The target is the cell division protein ZapA from Lactobacillales.

Target sequence: MNQPKTRVKATISGKSYTIIGRKSQQEMQSIVRVLQEQLDQITRVSDKLSTEEVALLAAINAISNQFEKQEEVVALKKRVEQLEKELRSVQHKRPSIDANRKQELEKQFELQQDLLRR

Starting binder sequence: MSRKEAIRRAEEVLERIEKLYEGNPNAPTIMGILRTIFKAAKRVGKARAALKFLEEILEEAKKSDPNSLSSAIRLIRLKLLDVFASDEDDDEDN

Predicted starting complex, target first:
């Protein structure tokens, strides 16, 4: 269900913003904390980047992470489908242990018969 | 390698990457990201590191399905900050 609109005051890189949206105050505060951590990480890497460049690189990191997570979701869905197929296959198959034992015993018997006919 | 040469080669690499992804509907987004990274790297004296990064993307793009941007996205995520943290500053005019 949609949340009612919230107003969240946030300080991001020393500037104050009022963010209006449908996320809860706790969700918005968590997003702002993660954003500030990423901005700080980029600033530590190079003191020559402007505030605008730091923000753009943080956005690029977020977009790249989003695409990579989407790829992970696709791969996990495929793995789930594969496991479901394998589960159905196991449920409809008897173990082939008896067939393998019969083949091994037959091979052993044939070898033994060959040795006795020498 | 000089700053000017690194910039010229990086622009050539960007054009080659763009050509490989021609027709992919997400290509404008990826190329915009790469150009933004390169622009920032040029400004802070990391054009040589950016060239190396772009060359890695080009080589991975050649090996990969051109209808998929997964290789480029992965390298961006893994190596973006390394461009700016690189010890290989451009040679500045003295």
């Amino acid at each position: 269900m949609n949340q009612p609109k919230t107003r969240v005051k946030a300080t991001i890189s020393g500037k104050s913003y009022t963010i209006i949206g449908r996320k809860s105050q706790q969700e918005m505060q968590s997003i702002v904390r993660v954003l500030q951590e990423q901005l700080d990480q980029i600033t530590r890497v190079s003191d020559k980047l402007s505030t605008e460049e730091v923000a753009l690189l943080a956005a690029i990191n977020a977009i790249s992470n989003q695409f990579e997570k989407q790829e992970e979701v696709v791969a996990l869905k495929k793995r789930v489908e594969q496991l479901e197929k394998e589960l159905r296959s196991v449920q409809h198959k008897r173990p082939s242990i008896d067939a393998n034992r019969k083949q091994e015993l037959e091979k052993q018997f044939e070898l033994q018969q060959d040795l006795l006919r020498r | 390698m000089s700053r000017k040469e690194a910039i010229r080669r990086a622009e050539e690499v960007l054009e080659r990457i763009e050509k490989l992804y021609e027709g992919n509907p997400n290509a404008p987004t990826i190329m915009g990201i790469l150009r933004t990274i390169f622009k920032a790297a040029k400004r802070v004296g990391k054009a040589r590191a950016a060239l190396k990064f772009l060359e890695e993307i080009l080589e991975e793009a050649k090996k990969s399905d051109p209808n998929s941007l997964s290789s480029a996205i992965r390298l961006i995520r893994l190596k973006l900050l390394d461009v700016f943290a690189s010890d290989e500053d451009d040679d500045e005019d003295n």

Every structure and binding outcome here comes from a computed prediction rather than a measurement.

## Design 1: R43L

The first replacement put leucine in place of R43, on the binder's second helix. The arginine lay against target E53, formed a salt bridge with it and hydrogen-bonded to the backbone of target K48. Predicted binding was greatly reduced relative to the starting design, and no reliable bound arrangement emerged. Leucine has neither a charge nor a side-chain hydrogen-bond donor, so the loss of those polar links was the likely cause.

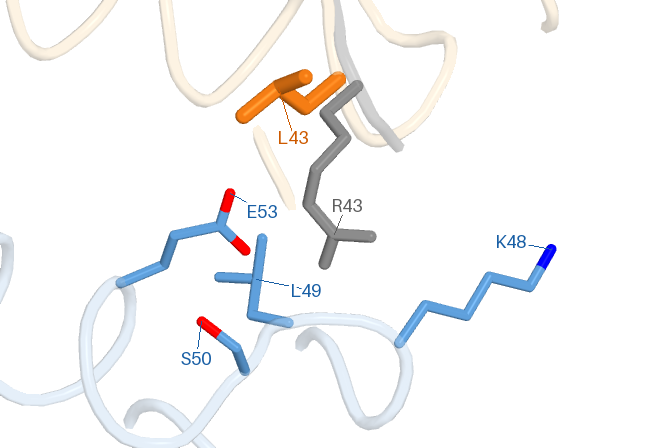
R43L beside target K48, L49, S50 and E53, with the old side chain in gray, the new one in orange and target residues in blue. Only one of the repeated predictions is pictured each time, with dashes for its possible hydrogen bonds; the text counts only contacts that most of the models share.

## Design 2: I37L and V44E

Two replacements came together on helix 2, where binder I37 had touched target I60 and binder V44 had rested against target K48 and L49. The pair underperformed the starting design by a wide margin in silico, leaving the binder's placement uncertain. A glutamate close to target E53 may have been repelled, but the differently branched leucine could also have contributed.

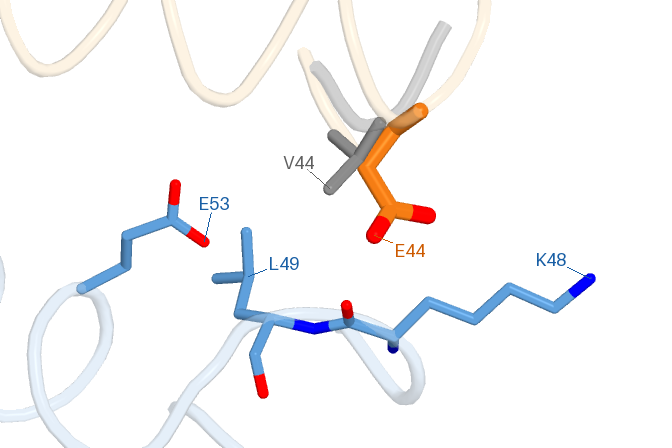
V44E with target K48, L49 and E53.

## Design 3: R43E

R43E reversed the charge of the binder residue that linked target E53 and the K48 backbone. It was predicted to be severely damaging, and the complex could not be modelled with confidence. Glutamate cannot donate the hydrogen bond that arginine made, and it would probably repel the former salt-bridge partner.

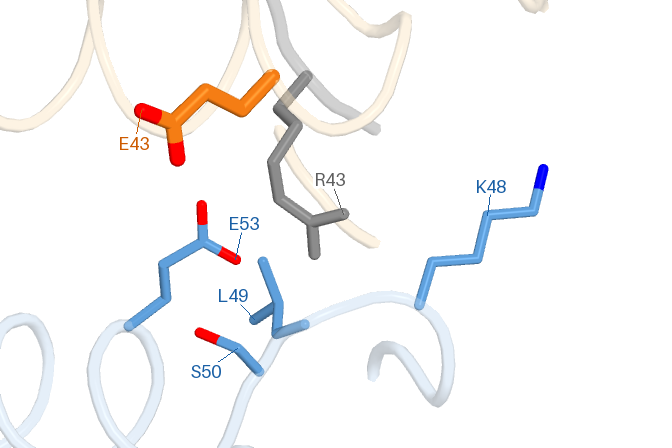
R43E near target K48, L49, S50 and E53.

## Design 4: R43V and V44R

Here two binder neighbours traded identities. R43V removed the arginine that engaged target K48 and E53, while V44R installed one where valine had touched K48 and L49. Predicted binding fell far below that of the starting design, with no dependable pose to inspect. The two effects could not be separated, but a positive charge one position along apparently did not substitute for the original arrangement.

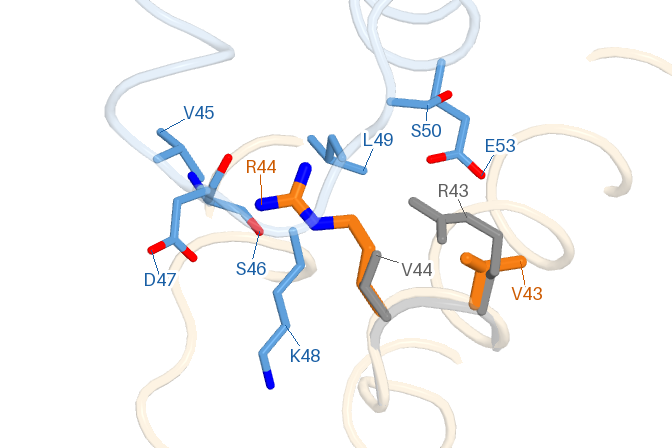
R43V and V44R laid onto the earlier design's pose, with target V45, S46, D47, K48, L49, S50 and E53.

## Design 5: S70H

On the binder's fourth helix, S70H replaced a serine that hydrogen-bonded to target E71. The change was predicted to be tolerated, with no real gain, and was not kept. Histidine preserved the hydrogen bond and also leaned against E71, while binder N26 met target F67 and binder R77 met target S64. Either polar side chain seemed adequate here, and the extra contacts brought no evident benefit.

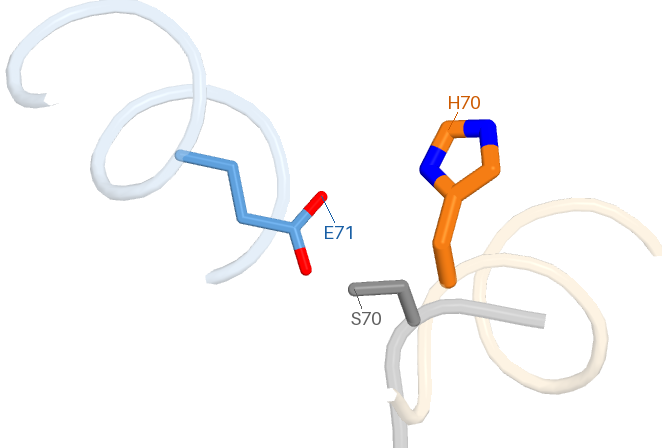
S70H next to target E71.

## Design 6: L80I

Binder L80, also on helix 4, sat against target I60. With L80I, predicted binding was essentially unchanged, and the starting sequence remained the best design so far. Isoleucine touched target L57 as well as I60. The two side chains share their size and nonpolar character, which probably made them interchangeable on this hydrophobic surface.

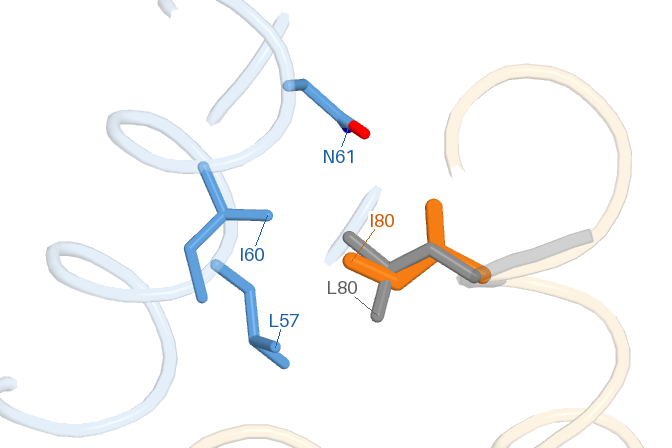
L80I with target L57, I60 and N61.

## Design 7: V44Y

V44Y put a large aromatic ring where the binder's valine had met K48 and L49, in a loop of the target. This design underperformed in silico, and its new contacts could not be assigned reliably. Tyrosine may have been too bulky for a spot so close to the loop and to binder R43.

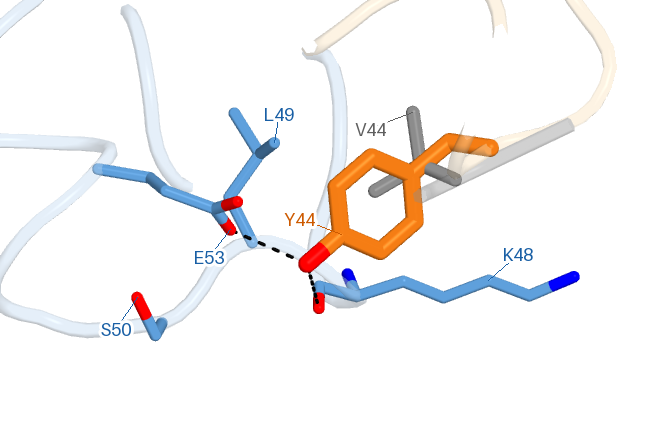
V44Y beside target K48, L49, S50 and E53.

## Design 8: F84M

Toward the end of helix 4, binder F84 lay against target L49 and L57. Replacing it with methionine reduced predicted binding and left the pose in doubt. Methionine is also hydrophobic, so the result suggested that these leucines were better served by a broad, rigid ring than by a slender, flexible chain.

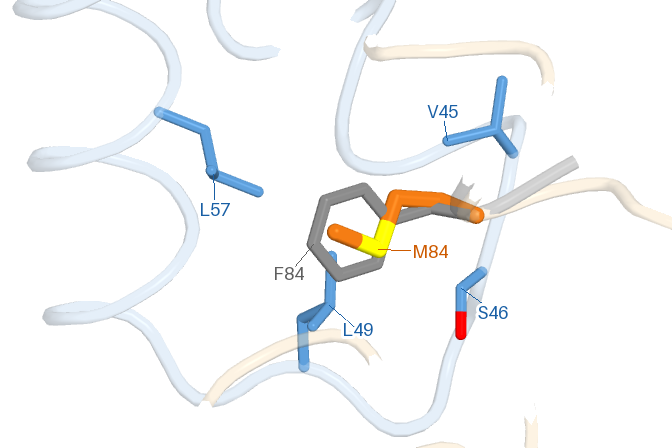
F84M among target V45, S46, L49 and L57.

## Design 9: R43N

R43N placed a short, neutral amide where the binder's arginine had reached target E53 and the K48 backbone. The replacement was predicted to be damaging, though less so than leucine or glutamate. No trustworthy pose was available to explain the difference. Asparagine can still donate hydrogen bonds, which might have softened the loss, but it lacks arginine's reach and charge.

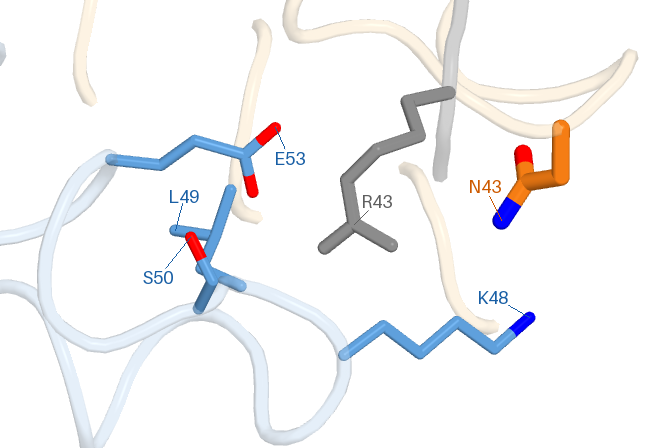
R43N laid onto the earlier design's pose, with target K48, L49, S50 and E53.

## Design 10: A40I

Binder A40, on helix 2, touched only target E53, and A40I gave it a larger, branched side chain. This design far outperformed the starting one in silico and became the best design so far. Isoleucine stayed against E53 and extended to target L57, while binder V44 lost touch with target L49. The likeliest explanation was that it filled space alanine had left empty, burying more nonpolar surface.

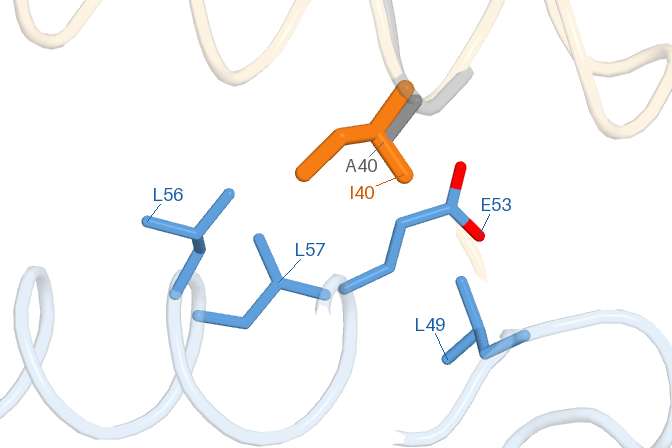
A40I with target L49, E53, L56 and L57.

## Design 11: R43Y

With A40I carried forward, R43Y exchanged the binder's partner for target K48 and E53 for an aromatic residue. Predicted binding was sharply reduced against the best design so far, and no convincing complex formed in the model. Tyrosine is long and can donate a hydrogen bond, but it cannot make the salt bridge. Even with isoleucine at position 40, the interface seemed to depend on arginine.

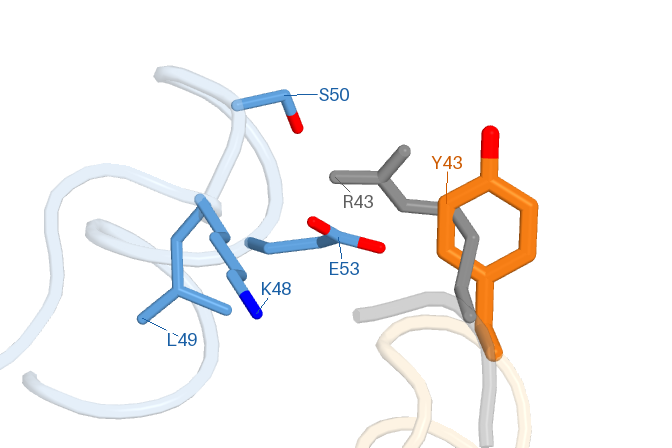
R43Y alongside target K48, L49, S50 and E53.

## Design 12: I33M

I33M lengthened a helix 2 side chain that had rested on target I60. It was predicted to be advantageous and joined A40I in the best design so far. Methionine kept I60 and also reached target I63 and S64, while binder T36 touched target L56, as it had in the starting design. An unbranched, flexible chain could probably follow the target helix farther than isoleucine did.

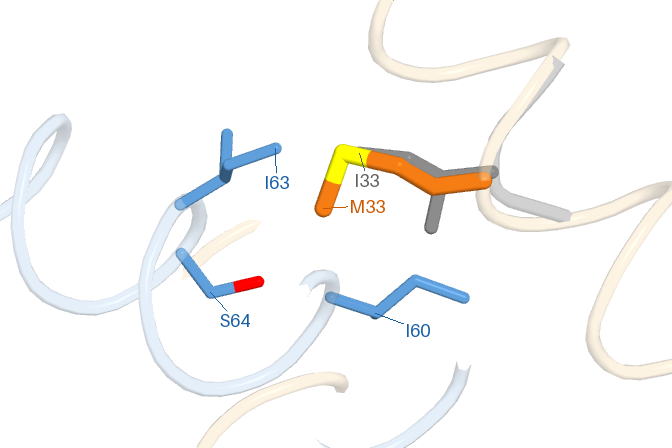
I33M with target I60, I63 and S64.

## Design 13: M33R and F84W

M33R introduced a charge where the binder's methionine had covered target I60, I63 and S64, and F84W enlarged the ring facing target L49 and L57. Together they underperformed badly in silico. Arginine retained I60 and I63 but lost S64, while tryptophan kept both leucines and added target V45. Elsewhere, binder R77 gained target S64, but binder N26, T36 and I73 parted from target F67, L56 and E68, respectively. A charge against hydrophobic residues or an oversized ring could each have unsettled the interface, and neither was tested alone.

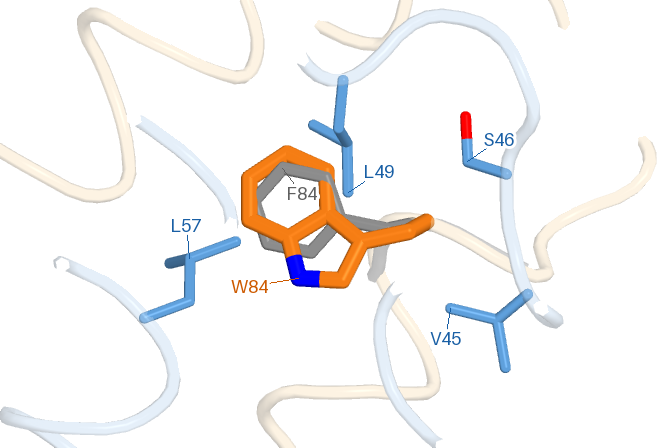
F84W near target V45, S46, L49 and L57.

## Design 14: N26V and F84D

This design combined N26V, at a binder residue touching target F67, with F84D, at the ring lying on target L49 and L57. The combination was predicted to be highly damaging. Neither new side chain held a consistent contact with the target. Contacts along helix 4 also changed: binder R74 took over from R77 in lying against target E68, binder L80 traded target I60 for N61, and binder L81 lost target I42. A short, charged aspartate was plausibly a poor match for the leucines, although N26V may have shared the blame.

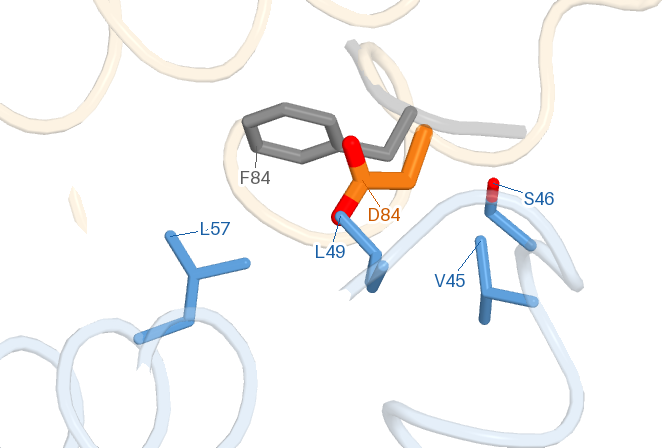
F84D with target V45, S46, L49 and L57.

## Design 15: L80F

In the best design so far, binder L80 touched target L57 and I60. L80F left predicted binding about where it was and was not carried forward. Phenylalanine held both contacts and added target N61, but neighbouring binder L81 lost target Q41 and V45. The gain and the losses may have offset each other, or this position may simply have been undemanding about shape.

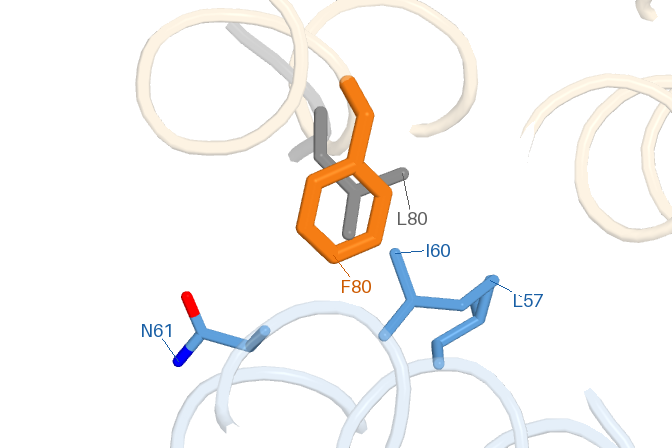
L80F beside target L57, I60 and N61.

## Design 16: T29W and V44Q

These replacements lay toward opposite ends of helix 2, where binder T29 touched target F67 and binder V44 touched target K48. Predicted binding was much reduced. Tryptophan stayed on F67, and glutamine met K48 and L49 while hydrogen-bonding to the K48 backbone and target E53. However, binder R43 lost its own bond to that backbone, and target S64 was now touched by binder R77 instead of M33. Glutamine may have competed with the arginine, though the bulky tryptophan could also have been responsible.

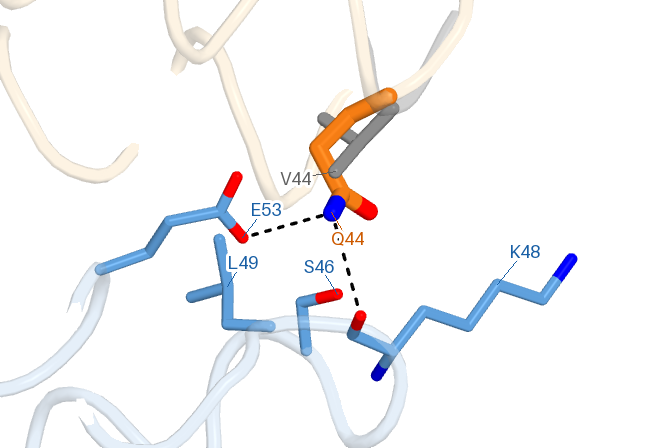
V44Q with target S46, K48, L49 and E53.

## Design 17: F84Y

F84Y added a hydroxyl to the binder ring that rested on target L49 and L57. The replacement was predicted to be tolerated but offered no advantage, so phenylalanine stayed. Tyrosine remained on L57 and lost L49. Taken with the methionine result, this suggested that an aromatic ring of about this size mattered more than keeping every contact.

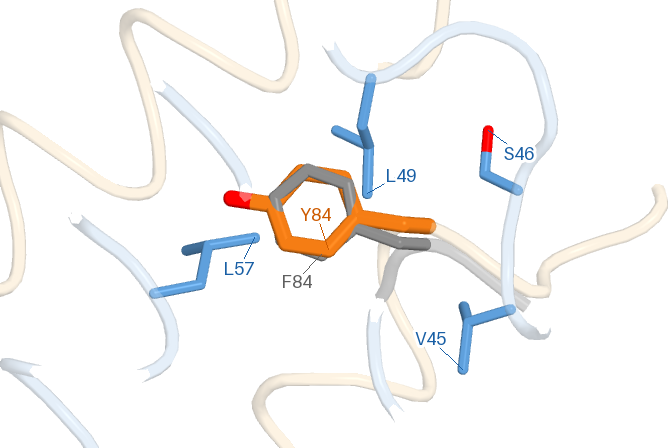
F84Y alongside target V45, S46, L49 and L57.

## Design 18: I73A and L80T

Both replacements shrank side chains on helix 4. Binder I73 had touched target S64, F67 and E68, and binder L80 had touched target L57 and I60. The pair outperformed the best design so far in silico, and both were kept. Alanine retained only S64, and threonine merely grazed L57. Meanwhile, binder S68 gained a hydrogen bond to target E71, binder S70 settled against the same glutamate, and binder R74 met target E68. Smaller side chains may have let the helix sit more comfortably against this acidic stretch, but neither replacement could be credited alone.

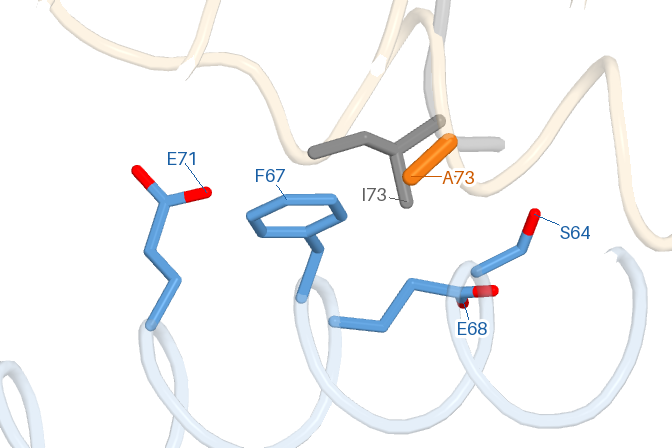
I73A with target S64, F67, E68 and E71.

## The best design overall

Design 18 was the best overall. It carried I33M, A40I, I73A and L80T, and its predicted binding was greatly improved over the start, with a confidently modelled interface.

Final binder sequence: MSRKEAIRRAEEVLERIEKLYEGNPNAPTIMGMLRTIFKIAKRVGKARAALKFLEEILEEAKKSDPNSLSSAARLIRLKTLDVFASDEDDDEDN

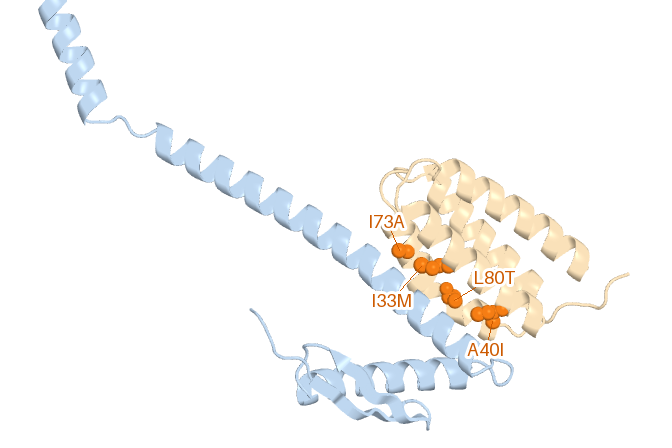
The whole final complex, with the target in pale blue, the binder in pale orange and side chains that differ from the start as orange spheres.

## What ZapA wants from a binder

The predictions favor arginine at binder position 43, where it can pair with target E53 and reach the K48 backbone. Every substitute tried there reduced predicted binding. Along the same helix, they favor hydrophobic side chains with enough reach: isoleucine at 40 for target L57, and methionine at 33 for target I60 and I63. Binder T36 and I37 also cover I60, while binder N26, T29 and I30 gather around target F67. Compact valine is the safest choice at 44, since tyrosine underperformed in silico, as did the paired replacements containing glutamate, arginine or glutamine.

On helix 4, the predictions favor phenylalanine or tyrosine at 84, facing target L57, with binder L81 nearby on target I42 and V45. The target's acidic stretch takes polar partners, with binder S68 and S70 bonding to E71 and binder R77 forming a salt bridge with E68. Position 80 accepts several shapes, and small residues at 73 and 80 are favored as a pair.

The changes to avoid are removing R43, crowding position 44 and giving up the ring at 84. Placing a charge against the target's hydrophobic surface from position 33 or 84 also looks unfavorable, though that evidence comes only from paired replacements.